Student: The target is an archaeal transcriptional regulator of the HxlR family.

Target sequence: MDEQLPVWCNGEEWCSVTSTATLIGKKWHPVVIERLLSSGPMGFSELQDAVDGISSKVLSDTLKDMEDKTLVDREVISDRPVRVRYSLTDRGADLRPVIEAMDEWGTQHLRPAQDEEESLA

Starting minibinder: PPDFAAMSPKEIRLFMRDVTRKIKAGEMPHDEAIDIELGLIRWVYEQKGEDSAEHLAEYRAEEAEKTPKELVHLIKDFMHNQPDIFPQYDDDAN

Backbone model:
Amino acid sequence: MDEQLPVWCNGEEWCSVTSTATLIGKKWHPVVIERLLSSGPMGFSELQDAVDGISSKVLSDTLKDMEDKTLVDREVISDRPVRVRYSLTDRGADLRPVIEAMDEWGTQHLRPAQDEEESLA
Amino acid sequence: PPDFAAMSPKEIRLFMRDVTRKIKAGEMPHDEAIDIELGLIRWVYEQKGEDSAEHLAEYRAEEAEKTPKELVHLIKDFMHNQPDIFPQYDDDAN
């Protein structure tokens, strides 16, 4: 693509890139999607441990938002006692190529500066 | 397990936070931790007017096979899923 890209959506009222960014363009949404793609269904605290640095309140709000957007299913898998599991919907799982593109781009362009200390990996 | 009926929801949350800390630290026998968890579950369902006794026997057998980390997750998740009793309390919040 040239540096001078044509106007995306070409005057259309609806734009696919804007719509996708509105759907998942929050700080934690892509990370939660990636963890569920990698590890499959998880309970709340298990998912919180998998997403480093996220607070319980932010994860709860994130999961509610993703549920409202039909990206995540909240399933009650037992009710005595209640147990809940979060998983991706088919729509949410279809974001795999998007997450993979983010990973590829980040690996290419955002890799931490090398200072001979790769032992931390 | 303590008498949860004699405790406020806030007192229960603080007590269970201490229980999960002890489980993580290896300072609480596994059977004691399960007894406390089952007591909490029973009390919660009693608040809802529900009988839980038969299901808890099967649940105990499953819990006996859990690691300490898994047990902590189950306790935290159970309380998280009772928002009418335990309003959001997030020690990890910034």
């Amino acid at each position: 693509m040239d540096e001078q890209l044509p106007v995306w959506c070409n005057g259309e009222e609806w734009c696919s890139v804007t719509s996708t960014a509105t759907l998942i363009g929050k700080k934690w949404h892509p990370v939660v999607i990636e963890r569920l793609l990698s590890s499959g269904p998880m309970g709340f605290s298990e998912l919180q441990d998998a997403v480093d640095g996220i607070s319980s309140k932010v994860l709860s709000d994130t999961l509610k938002d993703m549920e409202d957007k039909t990206l995540v299913d909240r399933e009650v898998i037992s009710d005595r006692p209640v147990r809940v599991r979060y998983s991706l919907t088919d729509r949410g799982a279809d974001l795999r190529p998007v997450i993979e593109a983010m990973d590829e781009w980040g690996t290419q362009h955002l890799r931490p500066a090398q200072d001979e200390e790769e032992s931390l990996a | 397990p303590p008498d949860f009926a004699a405790m406020s929801p806030k007192e229960i949350r603080l007590f269970m936070r201490d229980v999960t800390r002890k489980i993580k630290a290896g300072e609480m026998p596994h059977d004691e931790a399960i007894d406390i968890e089952l007591g909490l579950i029973r009390w919660v369902y009693e608040q809802k007017g529900e009988d839980s006794a038969e299901h808890l026997a099967e649940y105990r057998a499953e819990e006996a096979e859990k690691t300490p980390k898994e047990l902590v997750h189950l306790i935290k998740d159970f309380m998280h899923n009772q928002p009418d009793i335990f309003p959001q309390y997030d020690d990890d919040a910034n």

Tutor: All structures and outcomes here are computed predictions, untested by experiment.

Student: The first variant combines Y45D and F78Q. Binder Tyr45 and Phe78 both rest against target Pro81, and Tyr45 hydrogen-bonds to the backbone of target Val82. What's the binding verdict?

Tutor: Indifferent: no real change is predicted, so the start remains the running best. Asp45 forms a salt bridge with target Arg80, while Gln78 only grazes target Pro81 and Arg83. The new charge pair, with shifts in other contacts, may offset the lost packing.

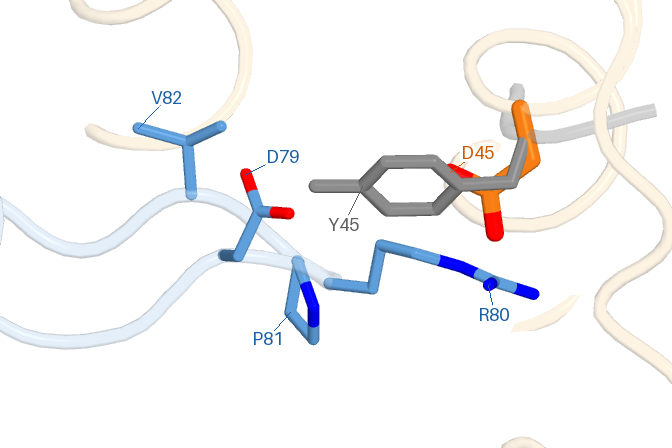
Y45D near target Asp79, Arg80, Pro81 and Val82, with the old side chain gray, the new one orange and the target's residues blue. Only one of the repeated predictions is pictured each time, with dashes for its possible hydrogen bonds; the text follows the consensus of the predictions, so the two can differ.

Student: Binder Asp77 sits against target Phe44 and Ser45, hydrogen-bonding to both backbones and the serine side chain. Binder Asp90 brushes target Ser55 and Lys57. True or false: D77Q with D90N strengthens binding.

Tutor: False; predicted binding gets far weaker, and the binder cannot be placed reliably. Both swaps remove a negative charge. The longer, neutral glutamine may disrupt Asp77's hydrogen bonds, though this pair cannot assign blame.

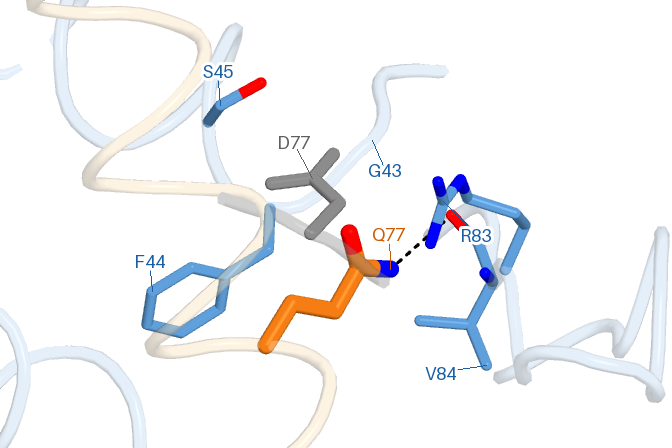
D77Q beside target Phe44, Ser45, Arg83 and Val84.

Student: Are S52Q and D77M likely to make the binder stickier? Its loop residue Ser52 skims target Arg80, and Asp77 makes those hydrogen bonds.

Tutor: No, likely far less sticky, with no dependable arrangement to inspect. Methionine cannot reproduce a carboxylate's hydrogen bonding, a plausible cause, although S52Q may contribute.

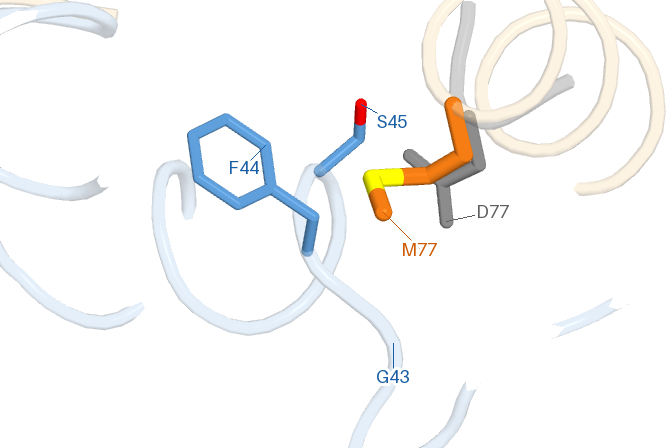
D77M, overlaid on the earlier design's pose, near target Gly43, Phe44 and Ser45.

Student: In the binder's loops, Glu50 forms a salt bridge with target Arg80, and Ala93 just reaches target Ser55. Is complex formation favored or disfavored by E50L with A93S?

Tutor: Neither; it is predicted to be about the same, and the swaps are dropped. Leu50 hardly meets target Arg80, and Ser93 has no lasting contact. The bridge may be dispensable, or offset by new packing, such as binder Tyr45 against that arginine.

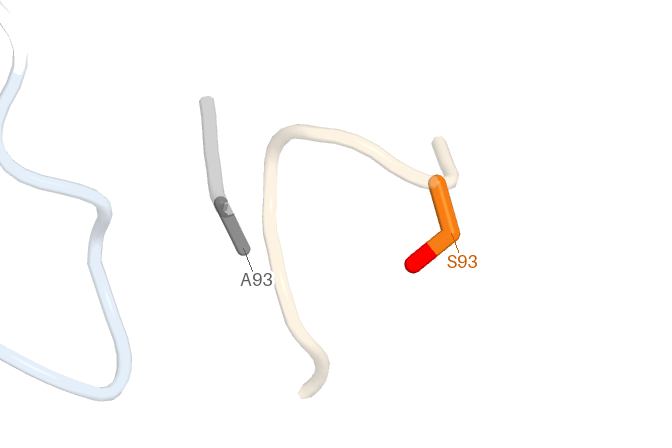
A93S, with the old binder overlaid on the new pose and no target residue close enough to draw.

Student: What's the verdict on D77W alone, replacing the aspartate bonded to target Phe44 and Ser45?

Tutor: Unfavorable: much weaker predicted binding, again without a credible placement. This isolates binder position 77. Glutamine, methionine and tryptophan are all larger and uncharged, suggesting that the site needs a compact, negatively charged hydrogen-bond acceptor.

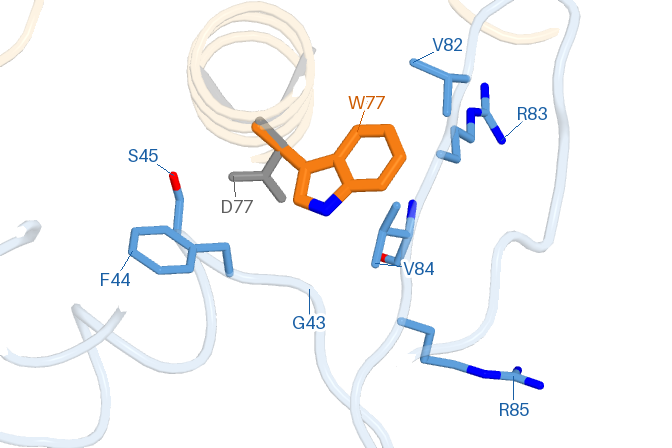
D77W, overlaid on the earlier design's pose, near target Phe44, Ser45 and Val82 through Arg85.

Student: On the binder's third helix, His55 lies against target Arg80, and Tyr59 against target Pro81 and Arg83. True or false: H55V with Y59L strengthens binding.

Tutor: True, predicted binding improves, and this becomes the running best. Val55 keeps the contact with target Arg80 and Leu59 with target Pro81. Binder Glu63 loses its salt bridge to target Arg83, and binder Asn81 its hydrogen bond to target Arg74. Smaller nonpolar side chains may fit the proline ring and the arginine's carbon stem more snugly, but neither swap earns separate credit here.

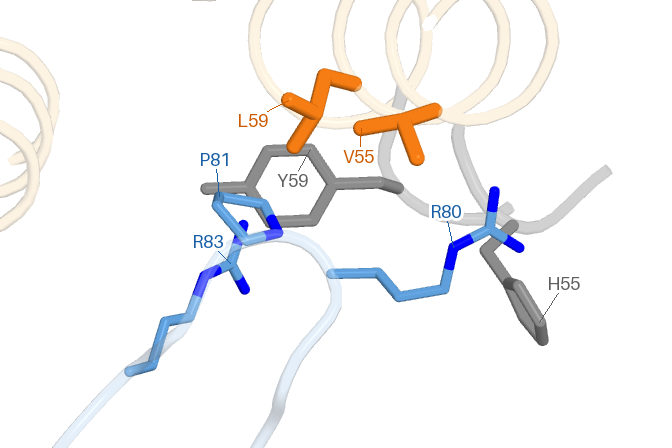
Y59L and H55V with target Arg80, Pro81 and Arg83.

Student: Are E54W and L59T likely to make that design stickier? Binder Glu54 has no stable target contact, while Leu59 covers target Pro81.

Tutor: No, likely much less sticky, and no trustworthy complex emerges. Short, polar threonine may cover the proline poorly, though the bulky tryptophan could also interfere.

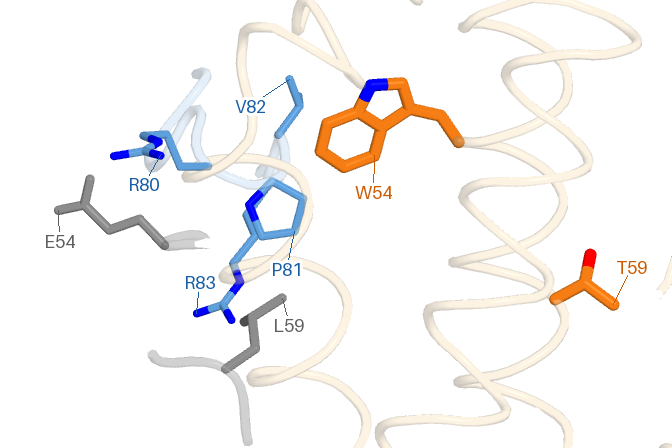
E54W and L59T, overlaid on the earlier design's pose, near target Arg80 through Arg83.

Student: Binder Ala53 makes no regular contact, and binder Tyr89 lightly touches target Lys57. Do A53E and Y89E favor or disfavor complex formation?

Tutor: Neither, by prediction, so the running best stands. Glu53 finds no steady partner and Glu89 only grazes target Ser56, which may explain it. Binder Glu63 regains its bridge to target Arg83 without evident benefit.

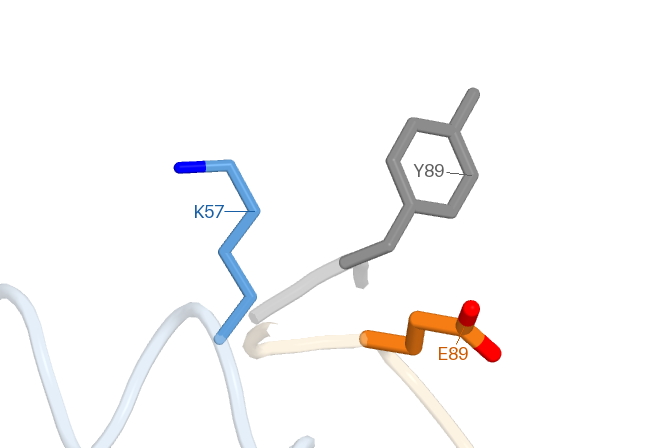
Y89E, from the paired variant, beside target Lys57.

Student: And the verdict on Y89E by itself, replacing that tyrosine at the edge of target Lys57?

Tutor: Indifferent: computed binding hardly changes, and the swap is not kept. Glu89 only brushes the lysine, forming no salt bridge. Opposite charges apparently gain little from such a loose encounter.

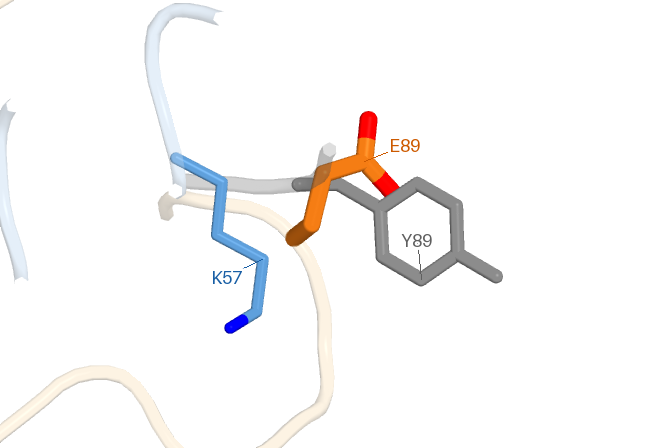
Y89E alone beside target Lys57.

Student: In the running best, binder Glu63 has no consistent target contact. True or false: E63Y strengthens binding.

Tutor: True, modelled binding improves, and Tyr63 joins the running best. It makes only glancing contact with target Arg83, so the contacts don't really explain the gain.

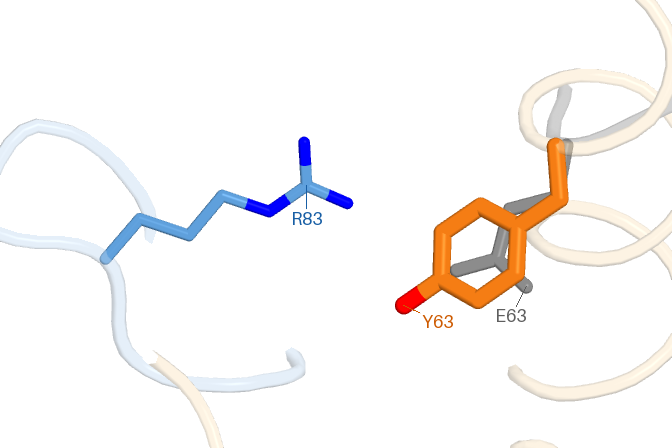
E63Y next to target Arg83.

Student: Binder Leu59 rests on target Pro81, and binder Asp91 skims target Ser55 and Ser56. Are L59E and D91H likely to make the binder stickier?

Tutor: No, likely far less sticky. Yet Glu59 still meets target Pro81 and adds a salt bridge to target Arg83, while His91 leans on target Lys57. Stripping water from a charge beside the proline may cost more than the bridge repays, or losing Asp91 may matter.

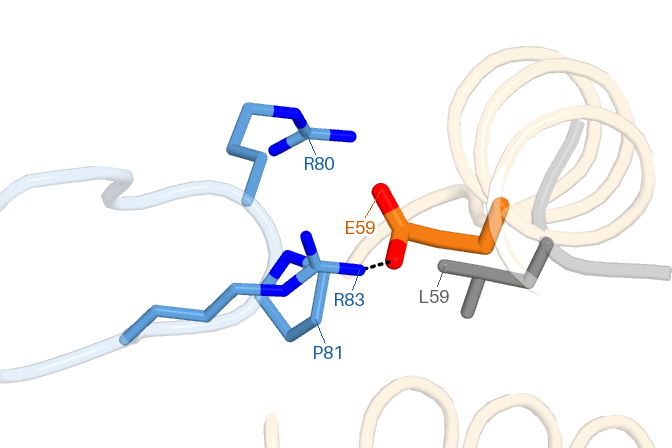
L59E among target Arg80, Pro81 and Arg83.

Student: His73, on the binder's fourth helix, contacts target Ser45 and Glu46 and hydrogen-bonds to target Asp49. Binder Asp90 now hydrogen-bonds to target Ser55 and lies against target Lys57. Is complex formation favored or disfavored by H73R with D90F?

Tutor: Strongly favored in the prediction, and both swaps enter the running best. Arg73 lies along target Ser45, Glu46 and Asp49, forming a salt bridge with the last. Phe90 has no steady contact, but binder Tyr89 now packs against target Ser56 and Ser60, and binder Asp91 hydrogen-bonds to target Gln48. The gain could come from a positive charge meeting an acidic patch, a resettled loop, or both.

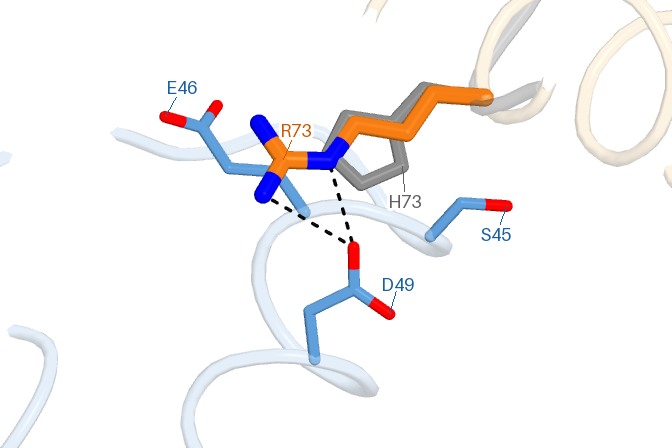
H73R with target Ser45, Glu46 and Asp49.

Student: What's the verdict on R73Y with Y89E? Binder Arg73 holds that bridge, while Tyr89 lies across target Ser56, Lys57 and Ser60, hydrogen-bonding to the last.

Tutor: Unfavorable: weaker binding is expected. Tyr73 keeps the packing but offers target Asp49 a hydrogen bond in place of the bridge, and Glu89 has no lasting contact. Binder Asp91 also loses its hydrogen bonds. Either swap could matter, since Y89E was neutral only when Tyr89 was hardly engaged.

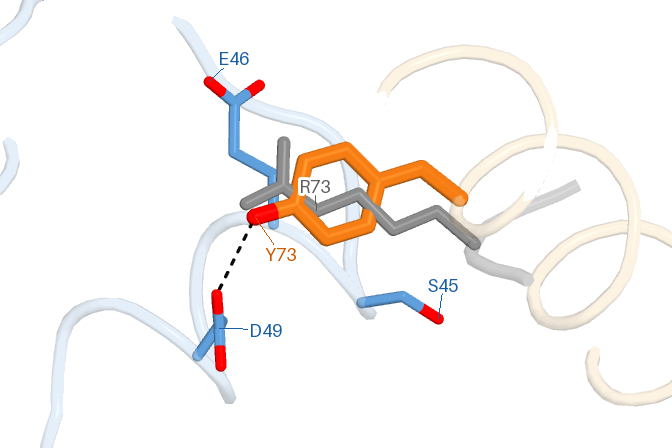
R73Y facing target Ser45, Glu46 and Asp49.

Student: Binder Leu59 covers target Pro81, and binder Arg73 spans target Ser45, Glu46 and Asp49. True or false: L59V with R73K strengthens binding.

Tutor: False; computed binding gets much weaker. Val59 still touches target Pro81, and Lys73 keeps the bridge to target Asp49 but packs only against target Ser45. Valine's shorter reach or lysine's smaller charged tip may loosen the fit, conservative as both swaps look.

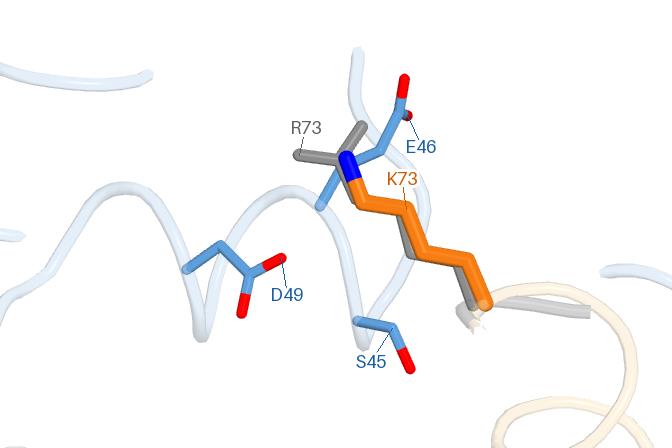
R73K alongside target Ser45, Glu46 and Asp49.

Student: Binder Leu74 only grazes target Arg83. Is L74P likely to make the binder stickier?

Tutor: No, likely far less sticky. Pro74 has no stable target contact, but there was little to lose. Proline lacks the backbone hydrogen that helices rely on, so it probably distorts the helix carrying binder Arg73 and Asp77.

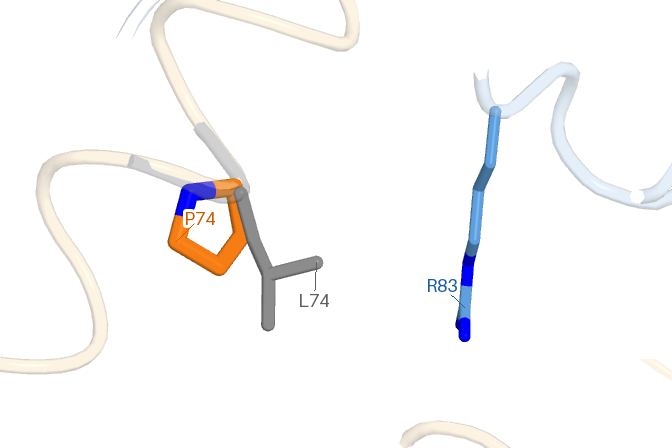
L74P near target Arg83.

Student: L59Y restores the starting tyrosine where leucine meets target Pro81. Is complex formation favored or disfavored?

Tutor: Heavily disfavored, according to the prediction. Tyr59 still contacts the proline, so the contacts alone don't explain it. This single swap shows that leucine matters in the present design. Its nonpolar, intermediate size may be the reason, which also fits the threonine, glutamate and valine variants.

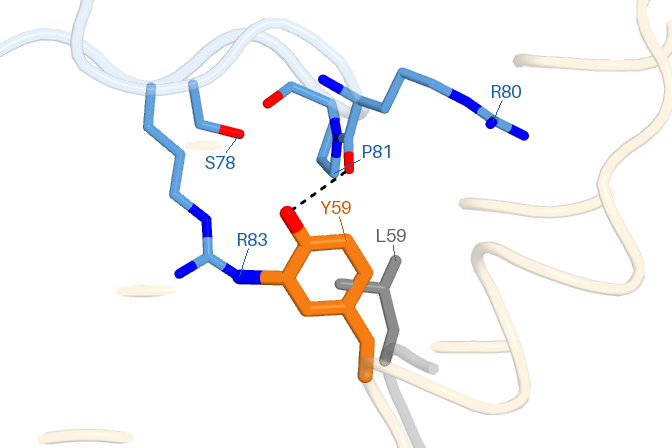
L59Y with target Ser78, Arg80, Pro81 and Arg83.

Student: Binder Glu62 forms a salt bridge with target Arg83, and binder Phe78 presses on target Pro81. What's the verdict on E62S with F78Y?

Tutor: Unfavorable: far weaker predicted binding. Ser62 loses the bridge and finds no steady replacement, while Tyr78 stays against the proline. The missing charge pair or a poorly accommodated hydroxyl could each be responsible.

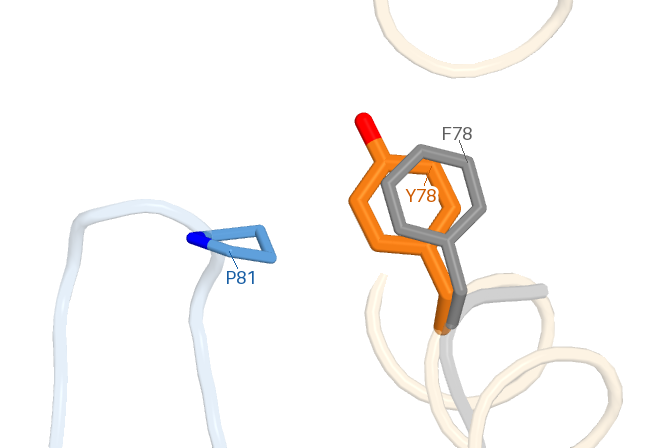
F78Y beside target Pro81.

Student: Which design is best overall?

Tutor: The one carrying H55V, Y59L, E63Y, H73R and D90F. It is predicted to bind far better than the start, with a confidently modelled interface.

Its sequence: PPDFAAMSPKEIRLFMRDVTRKIKAGEMPHDEAIDIELGLIRWVYEQKGEDSAEVLAELRAEYAEKTPKELVRLIKDFMHNQPDIFPQYFDDAN

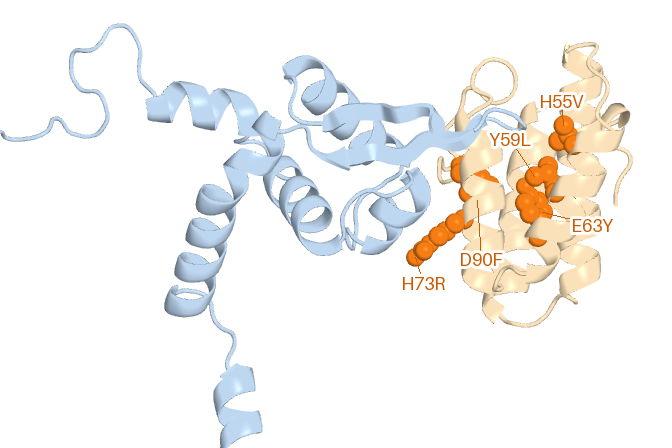
The whole final complex, with the target pale blue, the binder pale orange and side chains that differ from the start as orange spheres.

Student: So what does this target want from a binder?

Tutor: At the target helix running from Phe44 to Asp49, the predictions favor a short hydrogen-bond acceptor, binder Asp77, against target Ser45, and a long positive side chain, binder Arg73, reaching target Asp49. Binder His80 adds packing against target Phe44.

Around target Arg80 and Pro81, they favor well-fitted nonpolar groups: binder Leu59 most clearly, alongside Val55 and Phe78. Nearby, binder Glu62 pairs with target Arg83, binder Asn81 bonds to the backbone of target Val82, and tyrosine is preferred to glutamate at binder position 63 for unclear reasons. The binder's Tyr89 and Asp91 add packing and hydrogen bonds around target Gln48, Ser56 and Ser60, though their separate worth is uncertain.

The predictions argue against larger, neutral replacements for binder Asp77, proline at position 74 and tyrosine at 59. Paired swaps also caution against short or charged residues at 59, replacing Arg73, and changing Glu62 and Phe78 together. An extra salt bridge is no assurance of better predicted binding.